# Varying a nanobody against a bacterial glyoxalase

The nanobody covered a patch of bacterial glyoxalase where aromatic and other nonpolar side chains on β-strands lay beside acidic loop and helix residues. All structures and binding outcomes here were predicted by computer, and none was measured in an assay.

Target sequence: MSDLLFIAASPYQDDVLNLPVKDLDIAIPFYEDFMGFQVLERTEDPHKRAILWQQDVKIGLAENGGNPEEEGSYFKVSSVQAAFDFFSANGLKKCENASLSEQINDDGIFFIVAPDRLCYCFGEE

Starting nanobody: QLQLVESGGGLVQAGGSMRLSCAASRNIRPYELGWHRQAPGKQRELVAKISHKNTYYADSVKGRFTISRDNTKNTVYLQMNSLKVEDTAVYYCAADLEPMGRSYWGQGTQVTVSS

This is the structural model for those sequences.
Amino acid sequence: MSDLLFIAASPYQDDVLNLPVKDLDIAIPFYEDFMGFQVLERTEDPHKRAILWQQDVKIGLAENGGNPEEEGSYFKVSSVQAAFDFFSANGLKKCENASLSEQINDDGIFFIVAPDRLCYCFGEE
Amino acid sequence: QLQLVESGGGLVQAGGSMRLSCAASRNIRPYELGWHRQAPGKQRELVAKISHKNTYYADSVKGRFTISRDNTKNTVYLQMNSLKVEDTAVYYCAADLEPMGRSYWGQGTQVTVSS
Repeated sequence: MSDLLFIAASPYQDDVLNLPVKDLDIAIPFYEDFMGFQVLERTEDPHKRAILWQQDVKIGLAENGGNPEEEGSYFKVSSVQAAFDFFSANGLKKCENASLSEQINDDGIFFIVAPDRLCYCFGEE
Repeated sequence: QLQLVESGGGLVQAGGSMRLSCAASRNIRPYELGWHRQAPGKQRELVAKISHKNTYYADSVKGRFTISRDNTKNTVYLQMNSLKVEDTAVYYCAADLEPMGRSYWGQGTQVTVSS
């Protein structure tokens, strides 16, 4: 596997550590199995929440009542082609309720929509 | 949710220039951004669109209008030169999160070009 580096996460809202999901336990396996994240910690107060981590980049999933269709993260990565190849090789398109862009677009980005409807954008800038 | 606020509209004489700004309430990098306009009695039409690297312009404005974006200020601009009376319209800023099929719109700013 090429040296893909996750460099940063930038929220669509103010806080990438509290992205909304309806059911944390249902949501986490996608990130572990297809996106290469690991759970660092879980908390339950004031609501169920997990911090997920890949290299130096963290995101959080939280049962906070928010709308996942309006939320997500922009991920800055070392190589958008390496990221796209990584997710393609992980079989992300086999996940029935998720999507991966058909290709890296002319702007040098691609998207993943998670089963919980959170939208992730990947780019080098 | 994403909020867009236009500014910079007003009255200008034909042949003049004007710059519209659109301030976004959050990170604009995932969005395709654009300007639309609606003249009295007409349907709203796309004027210009910008992604990260690519721009599109309606034929009626090519060479006269320039769209740009500043991702660090979460702002998109429309520089309008050589204005014509036909450019009179309410101009709307729009942001599209294409994979989710969601669009966000500003309230619009009036541009009036007098002869």

Numbering ran sequentially along each chain, without an antibody scheme. Each variant was built on and compared with the reference, the best design up to that point.

## 1. H52->L/K53->R/N54->T

These binder CDR2 residues surrounded target D107: H52 lay against it, while N54 and the K53 backbone hydrogen-bonded to it. The variant was expected to be a weaker binder than the start. R53 bonded to the D107 backbone, but L52 and T54 only grazed the target, suggesting a looser grip on this loop.

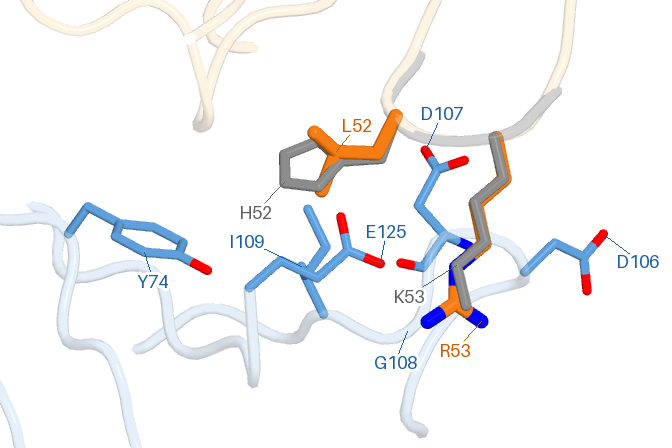
H52->L and K53->R near target D107 and I109, with old side chains gray, new ones orange and target residues blue. Throughout, dashed lines are the polar contacts of just the one model drawn; the text counts only contacts that most of the models share.

## 2. R29->L/H52->L/N54->T

Binder R29, in CDR1, rested on target Y74, while H52 and N54 engaged target D107. Predicted binding weakened. L29 kept the Y74 contact, L52 met target I109, and T54 hydrogen-bonded to D107, so the contacts offered no clear explanation.

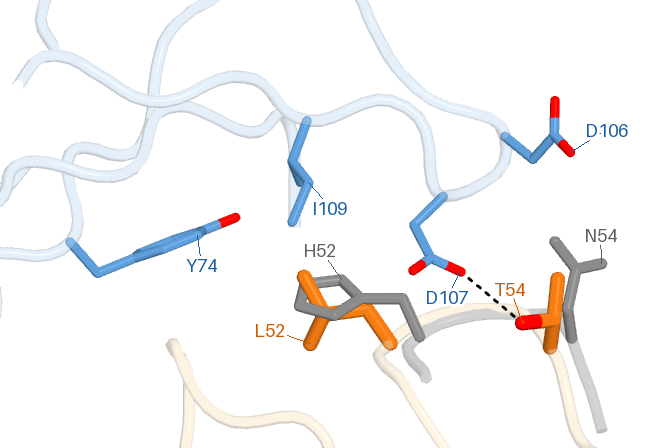
H52->L and N54->T beside target D107 and I109.

## 3. N27->W/S51->N/H52->Y

Binder N27 skimmed target S10, P11, Y12 and Y74; S51 hydrogen-bonded to target D107, which H52 also touched. A weaker binder was expected. The variant could not be placed reliably, leaving crowding by the larger side chains only a guess.

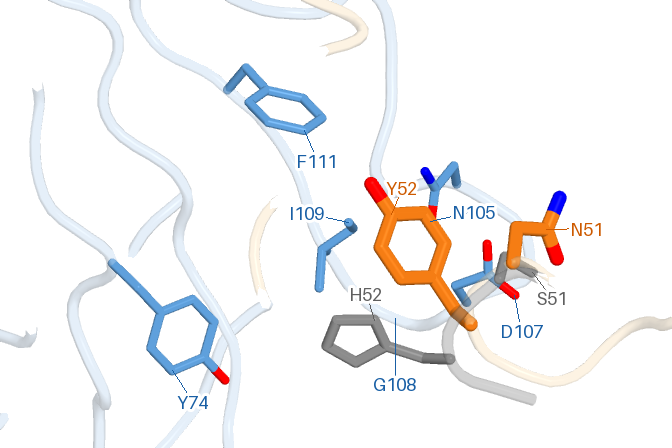
H52->Y and S51->N, laid onto the earlier design's pose, near target D107 and I109.

## 4. R26->S/R29->K/P99->M

Binder R26 contacted target Y12 and Q13, R29 met target Y74, and P99 in CDR3 sat on target F111 and C119. This was expected to be a much weaker binder. No dependable pose emerged. Losing proline's rigidity may have mattered, but no replacement could be singled out.

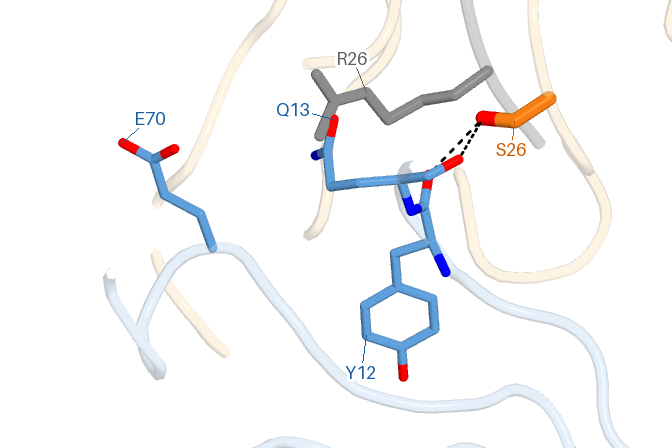
R26->S near target Y12, Q13 and E70.

## 5. R29->L/S51->G/H52->L

Binder R29 leaned on target Y74, while S51 and H52 held target D107. The variant was expected to be a stronger binder and became the reference. L29 stayed on Y74, the backbones of L52 and N54 bonded to D107, and N54 reached target D106. Removing the serine side chain plausibly let CDR2 bring its backbone amides around the carboxylate.

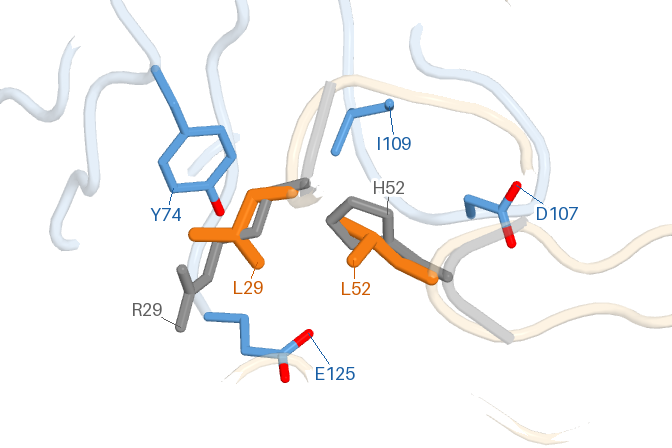
H52->L and R29->L with target Y74 and D107.

## 6. L52->V

Binder L52 bonded to target D107 through its backbone. With valine, expected binding fell. That bond survived and V52 added packing against target D107, I109 and E125, but N54 lost target D106. The β-branched side chain may have shifted the loop unfavorably despite the added contacts.

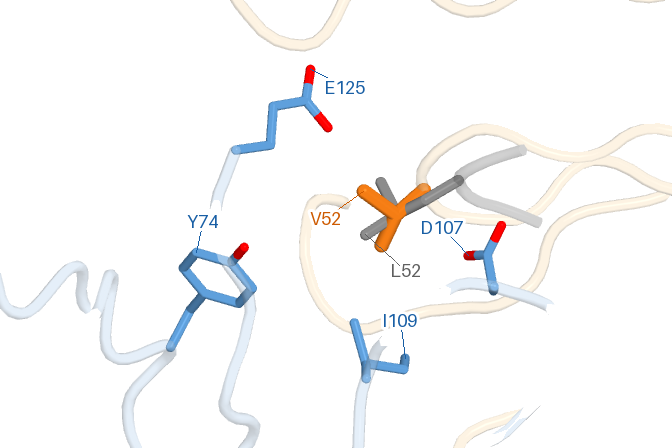
L52->V among target D107, I109 and E125.

## 7. L52->P/L97->I/R102->Y

The binder's L52 backbone held target D107, L97 lay against target Y12, F111 and C119, and R102 formed salt bridges with target E69 and E70. Far weaker binding was predicted, without a trustworthy pose. Proline lacks a backbone NH and tyrosine a positive charge, so either could have contributed.

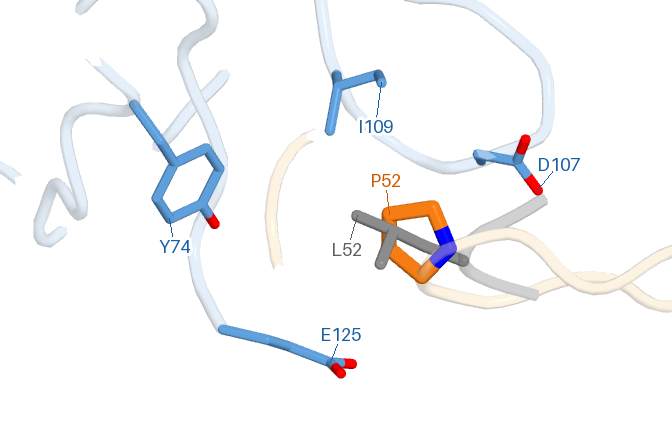
L52->P near target D107 and I109.

## 8. P30->F/K53->N/R102->H

Binder P30 touched target Y12 and C121, K53 engaged target D107, and R102 paired with target E69 and E70. The result was expected to be a weaker binder. F30 reached target Y74 while L29 lost it, N53 kept only the backbone bond, and H102 hydrogen-bonded to E69. The lost salt bridges may have outweighed the new aromatic contact.

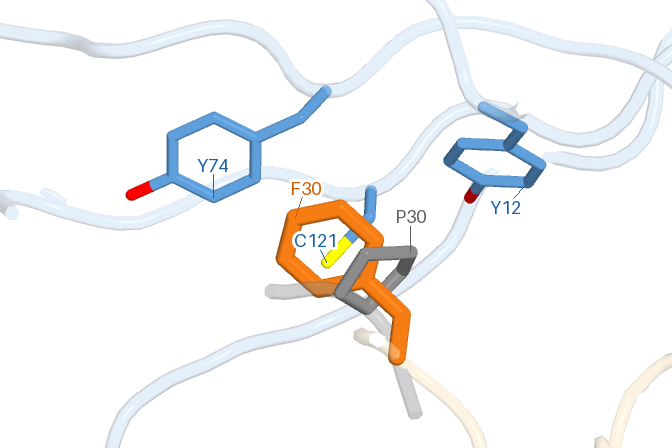
P30->F with target Y12, Y74 and C121.

## 9. N27->W

Binder N27 only brushed target S10, P11, Y12 and Y74. Tryptophan lowered the predicted binding strength. Its ring settled against S10 and Y74, and binder L52 met target I109; the contacts did not explain the decline.

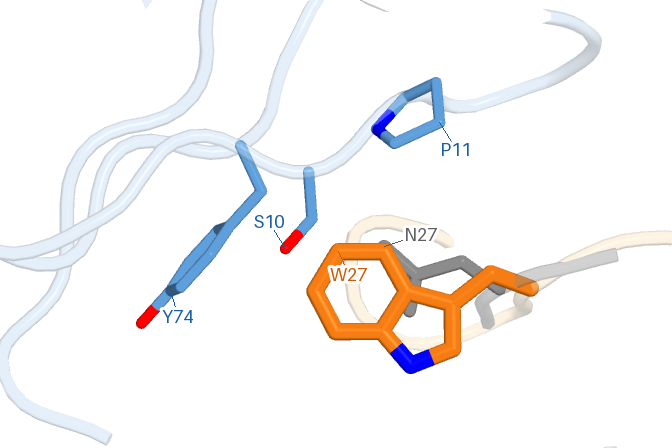
N27->W beside target S10, P11 and Y74.

## 10. K53->H

Binder K53 lay against target D107 and bonded to it through the backbone. The variant was expected to bind about as well, and the reference stayed. H53 preserved both interactions and added a hydrogen bond to target E125, which perhaps only made up for the lost positive charge.

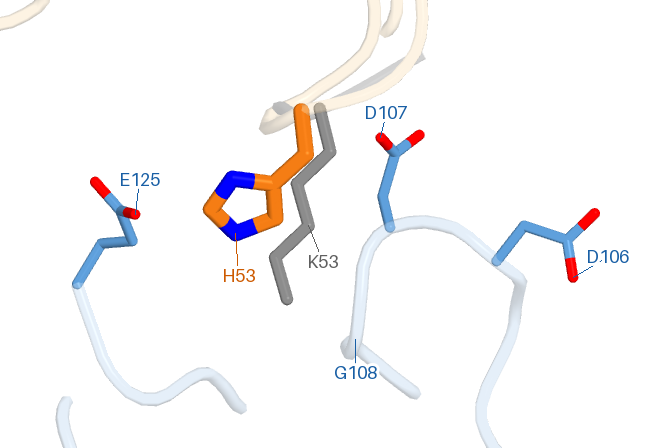
K53->H near target D107 and E125.

## 11. K53->T

Threonine replaced the same binder lysine resting on target D107. A weaker binder was predicted. T53 bonded to D107 through both backbone and side chain but no longer packed against it, suggesting that the longer reach of lysine or histidine was useful.

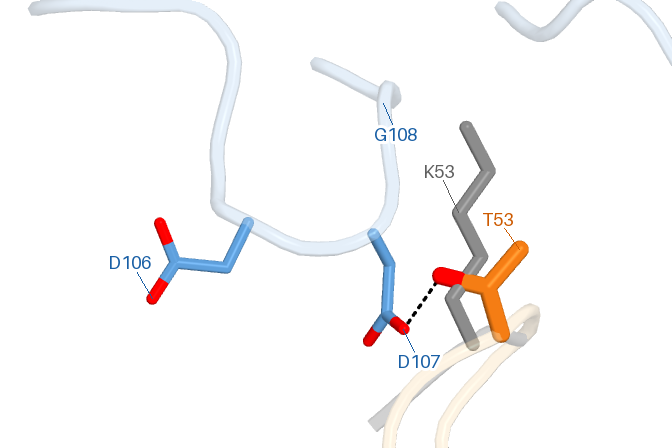
K53->T beside target D106, D107 and G108.

## 12. L29->H/L52->N/R102->K

Binder L29 covered target Y74, L52 held target D107, and R102 bridged target E69 and E70. Expected binding dropped sharply. H29 and N52 kept their partners, but K102 paired only with E69, and L97 lost target C119. Polar replacements for the leucines and a loosened CDR3 were both possible causes.

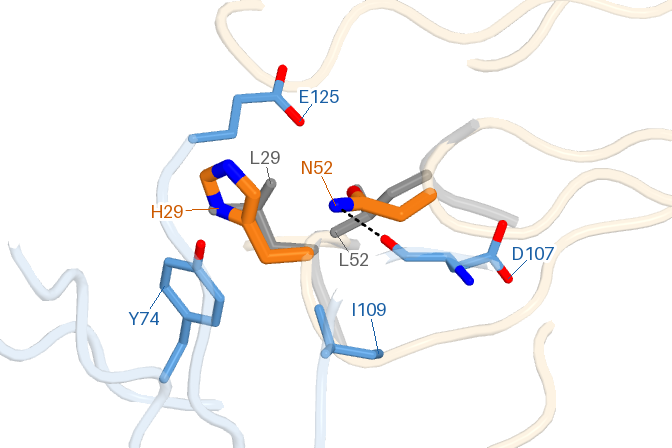
L52->N and L29->H with target Y74 and D107.

## 13. G51->K

Binder G51 made only glancing contact with target D107. This variant was expected to be a much weaker binder. K51 pressed against D107 without forming a salt bridge, while N54 lost target D106 and L97 lost target C119. Space apparently mattered more here than complementary charge.

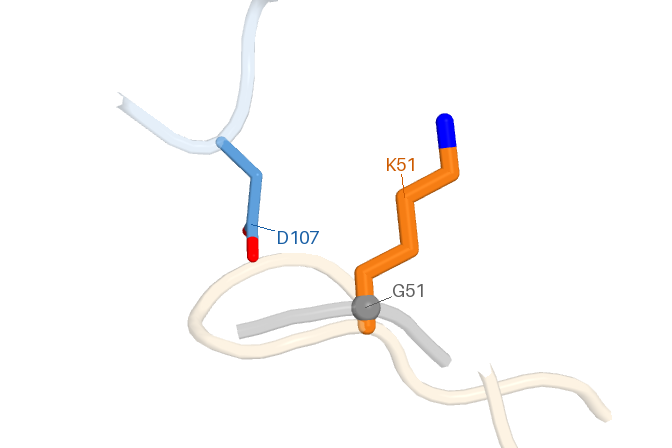
G51->K next to target D107.

## 14. G51->S/L52->H/K53->R

Binder G51 sat near target D107, to which the L52 and K53 backbones bonded. Predicted binding was far weaker. S51 hydrogen-bonded to D107, and H52 and R53 touched it, but the backbone bonds from binder positions 52 to 54 disappeared. The hydroxyl seemed a poor substitute for them.

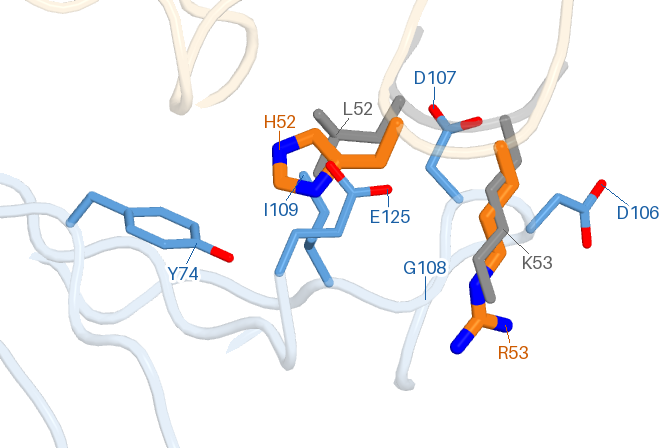
L52->H and K53->R near target Y74, D107 and I109.

## 15. N54->T

Binder N54 hydrogen-bonded to target D107 and the backbone of target D106. Threonine was expected to make a stronger binder, and this variant became the reference. T54 gave up the D106 bond but kept those to D107 and packed against both aspartates, perhaps fitting more snugly. This design differed from the unsuccessful variant 2 only by having G51 instead of S51, which isolated the glycine's benefit.

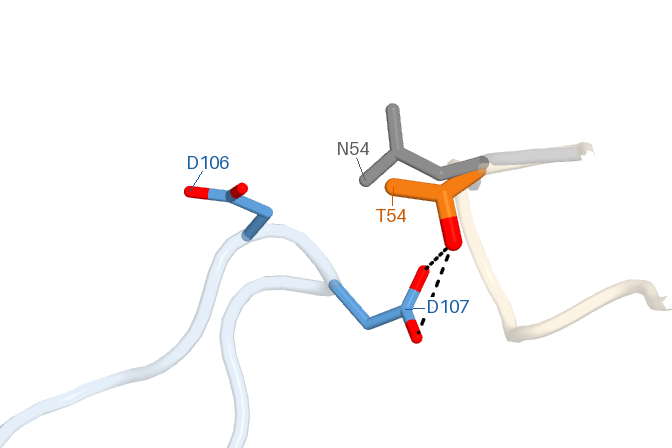
N54->T with target D106 and D107.

## 16. R26->N/E32->K/M100->W

Binder R26 contacted target Y12, Q13 and D14, and E32 sat near the likewise negative target D107. M100 lay on target E69, V113, R117 and C119. A stronger binder was expected, and all three replacements were carried forward. K32 formed salt bridges with target D106 and D107, W100 retained methionine's contacts and hydrogen-bonded to the E69 backbone, and N26 stayed against Y12 and Q13. Turning repulsion into attraction and adding an indole NH probably helped, though neither was tested alone.

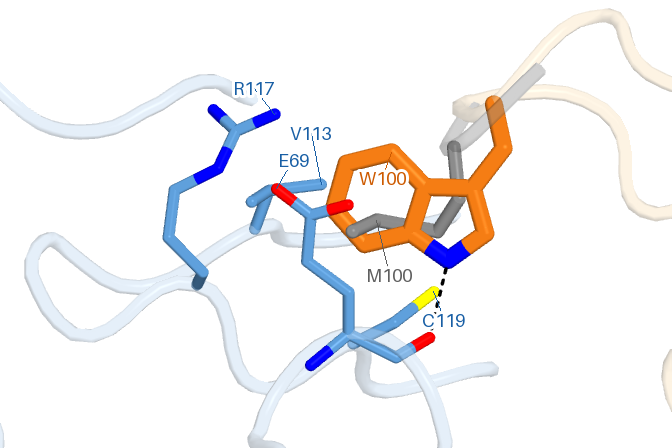
M100->W among target E69, V113, R117 and C119.

## 17. L52->F/E98->D/R102->K

Binder L52 touched target D107 and E125, E98 engaged target N105 and F111, and R102 paired with target E69. The variant was expected to be a far weaker binder. F52 reached target Y74 and I109, D98 found no stable partner, K102 switched to target E70, and K32 lost its bridge to D107. The bulkier ring and shorter acid may both have disturbed the fit.

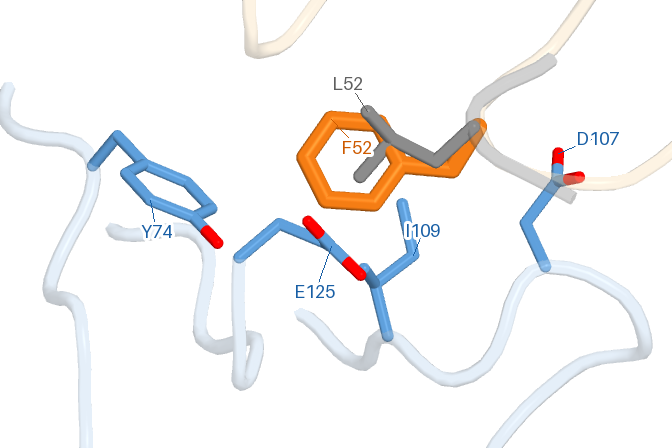
L52->F near target Y74, D107 and I109.

## The final design and what the target favored

Variant 16 was the best overall and was expected to be a far stronger binder than the start. It carried R26->N/R29->L/E32->K/S51->G/H52->L/N54->T/M100->W.

Final nanobody: QLQLVESGGGLVQAGGSMRLSCAASNNILPYKLGWHRQAPGKQRELVAKIGLKTTYYADSVKGRFTISRDNTKNTVYLQMNSLKVEDTAVYYCAADLEPWGRSYWGQGTQVTVSS

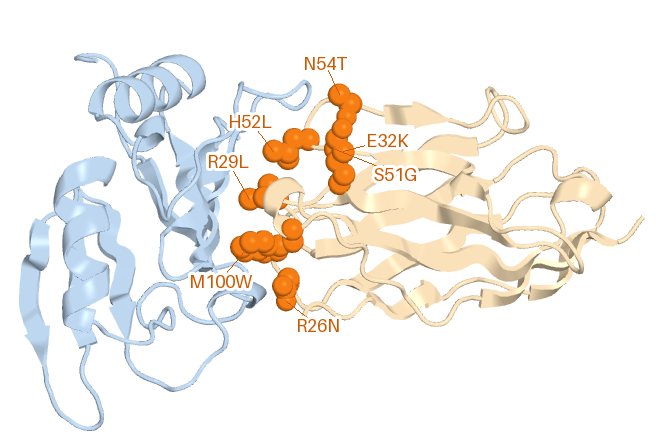
The whole final complex, with the target pale blue, the binder pale orange and side chains differing from the start as orange spheres.

Around target D106 and D107, the predictions favored a binder loop offering backbone hydrogen bonds: glycine at 51 for room, leucine at 52, lysine or histidine at 53, and threonine at 54, with a positive K32 nearby. Over target Y12, Y74, F111, V113 and C119, the favored design placed nonpolar L29, P30, L97, P99 and W100. At the edges, binder E98 reached target N105 and R102 paired with target E69.

The predictions argued against serine or lysine at binder position 51, tryptophan at 27, valine at 52 and threonine at 53. Every variant that replaced R102 also fared worse, although each carried other changes. Added contacts alone were a poor guide to predicted binding, and the favored designs all preserved the backbone's hold on target D107.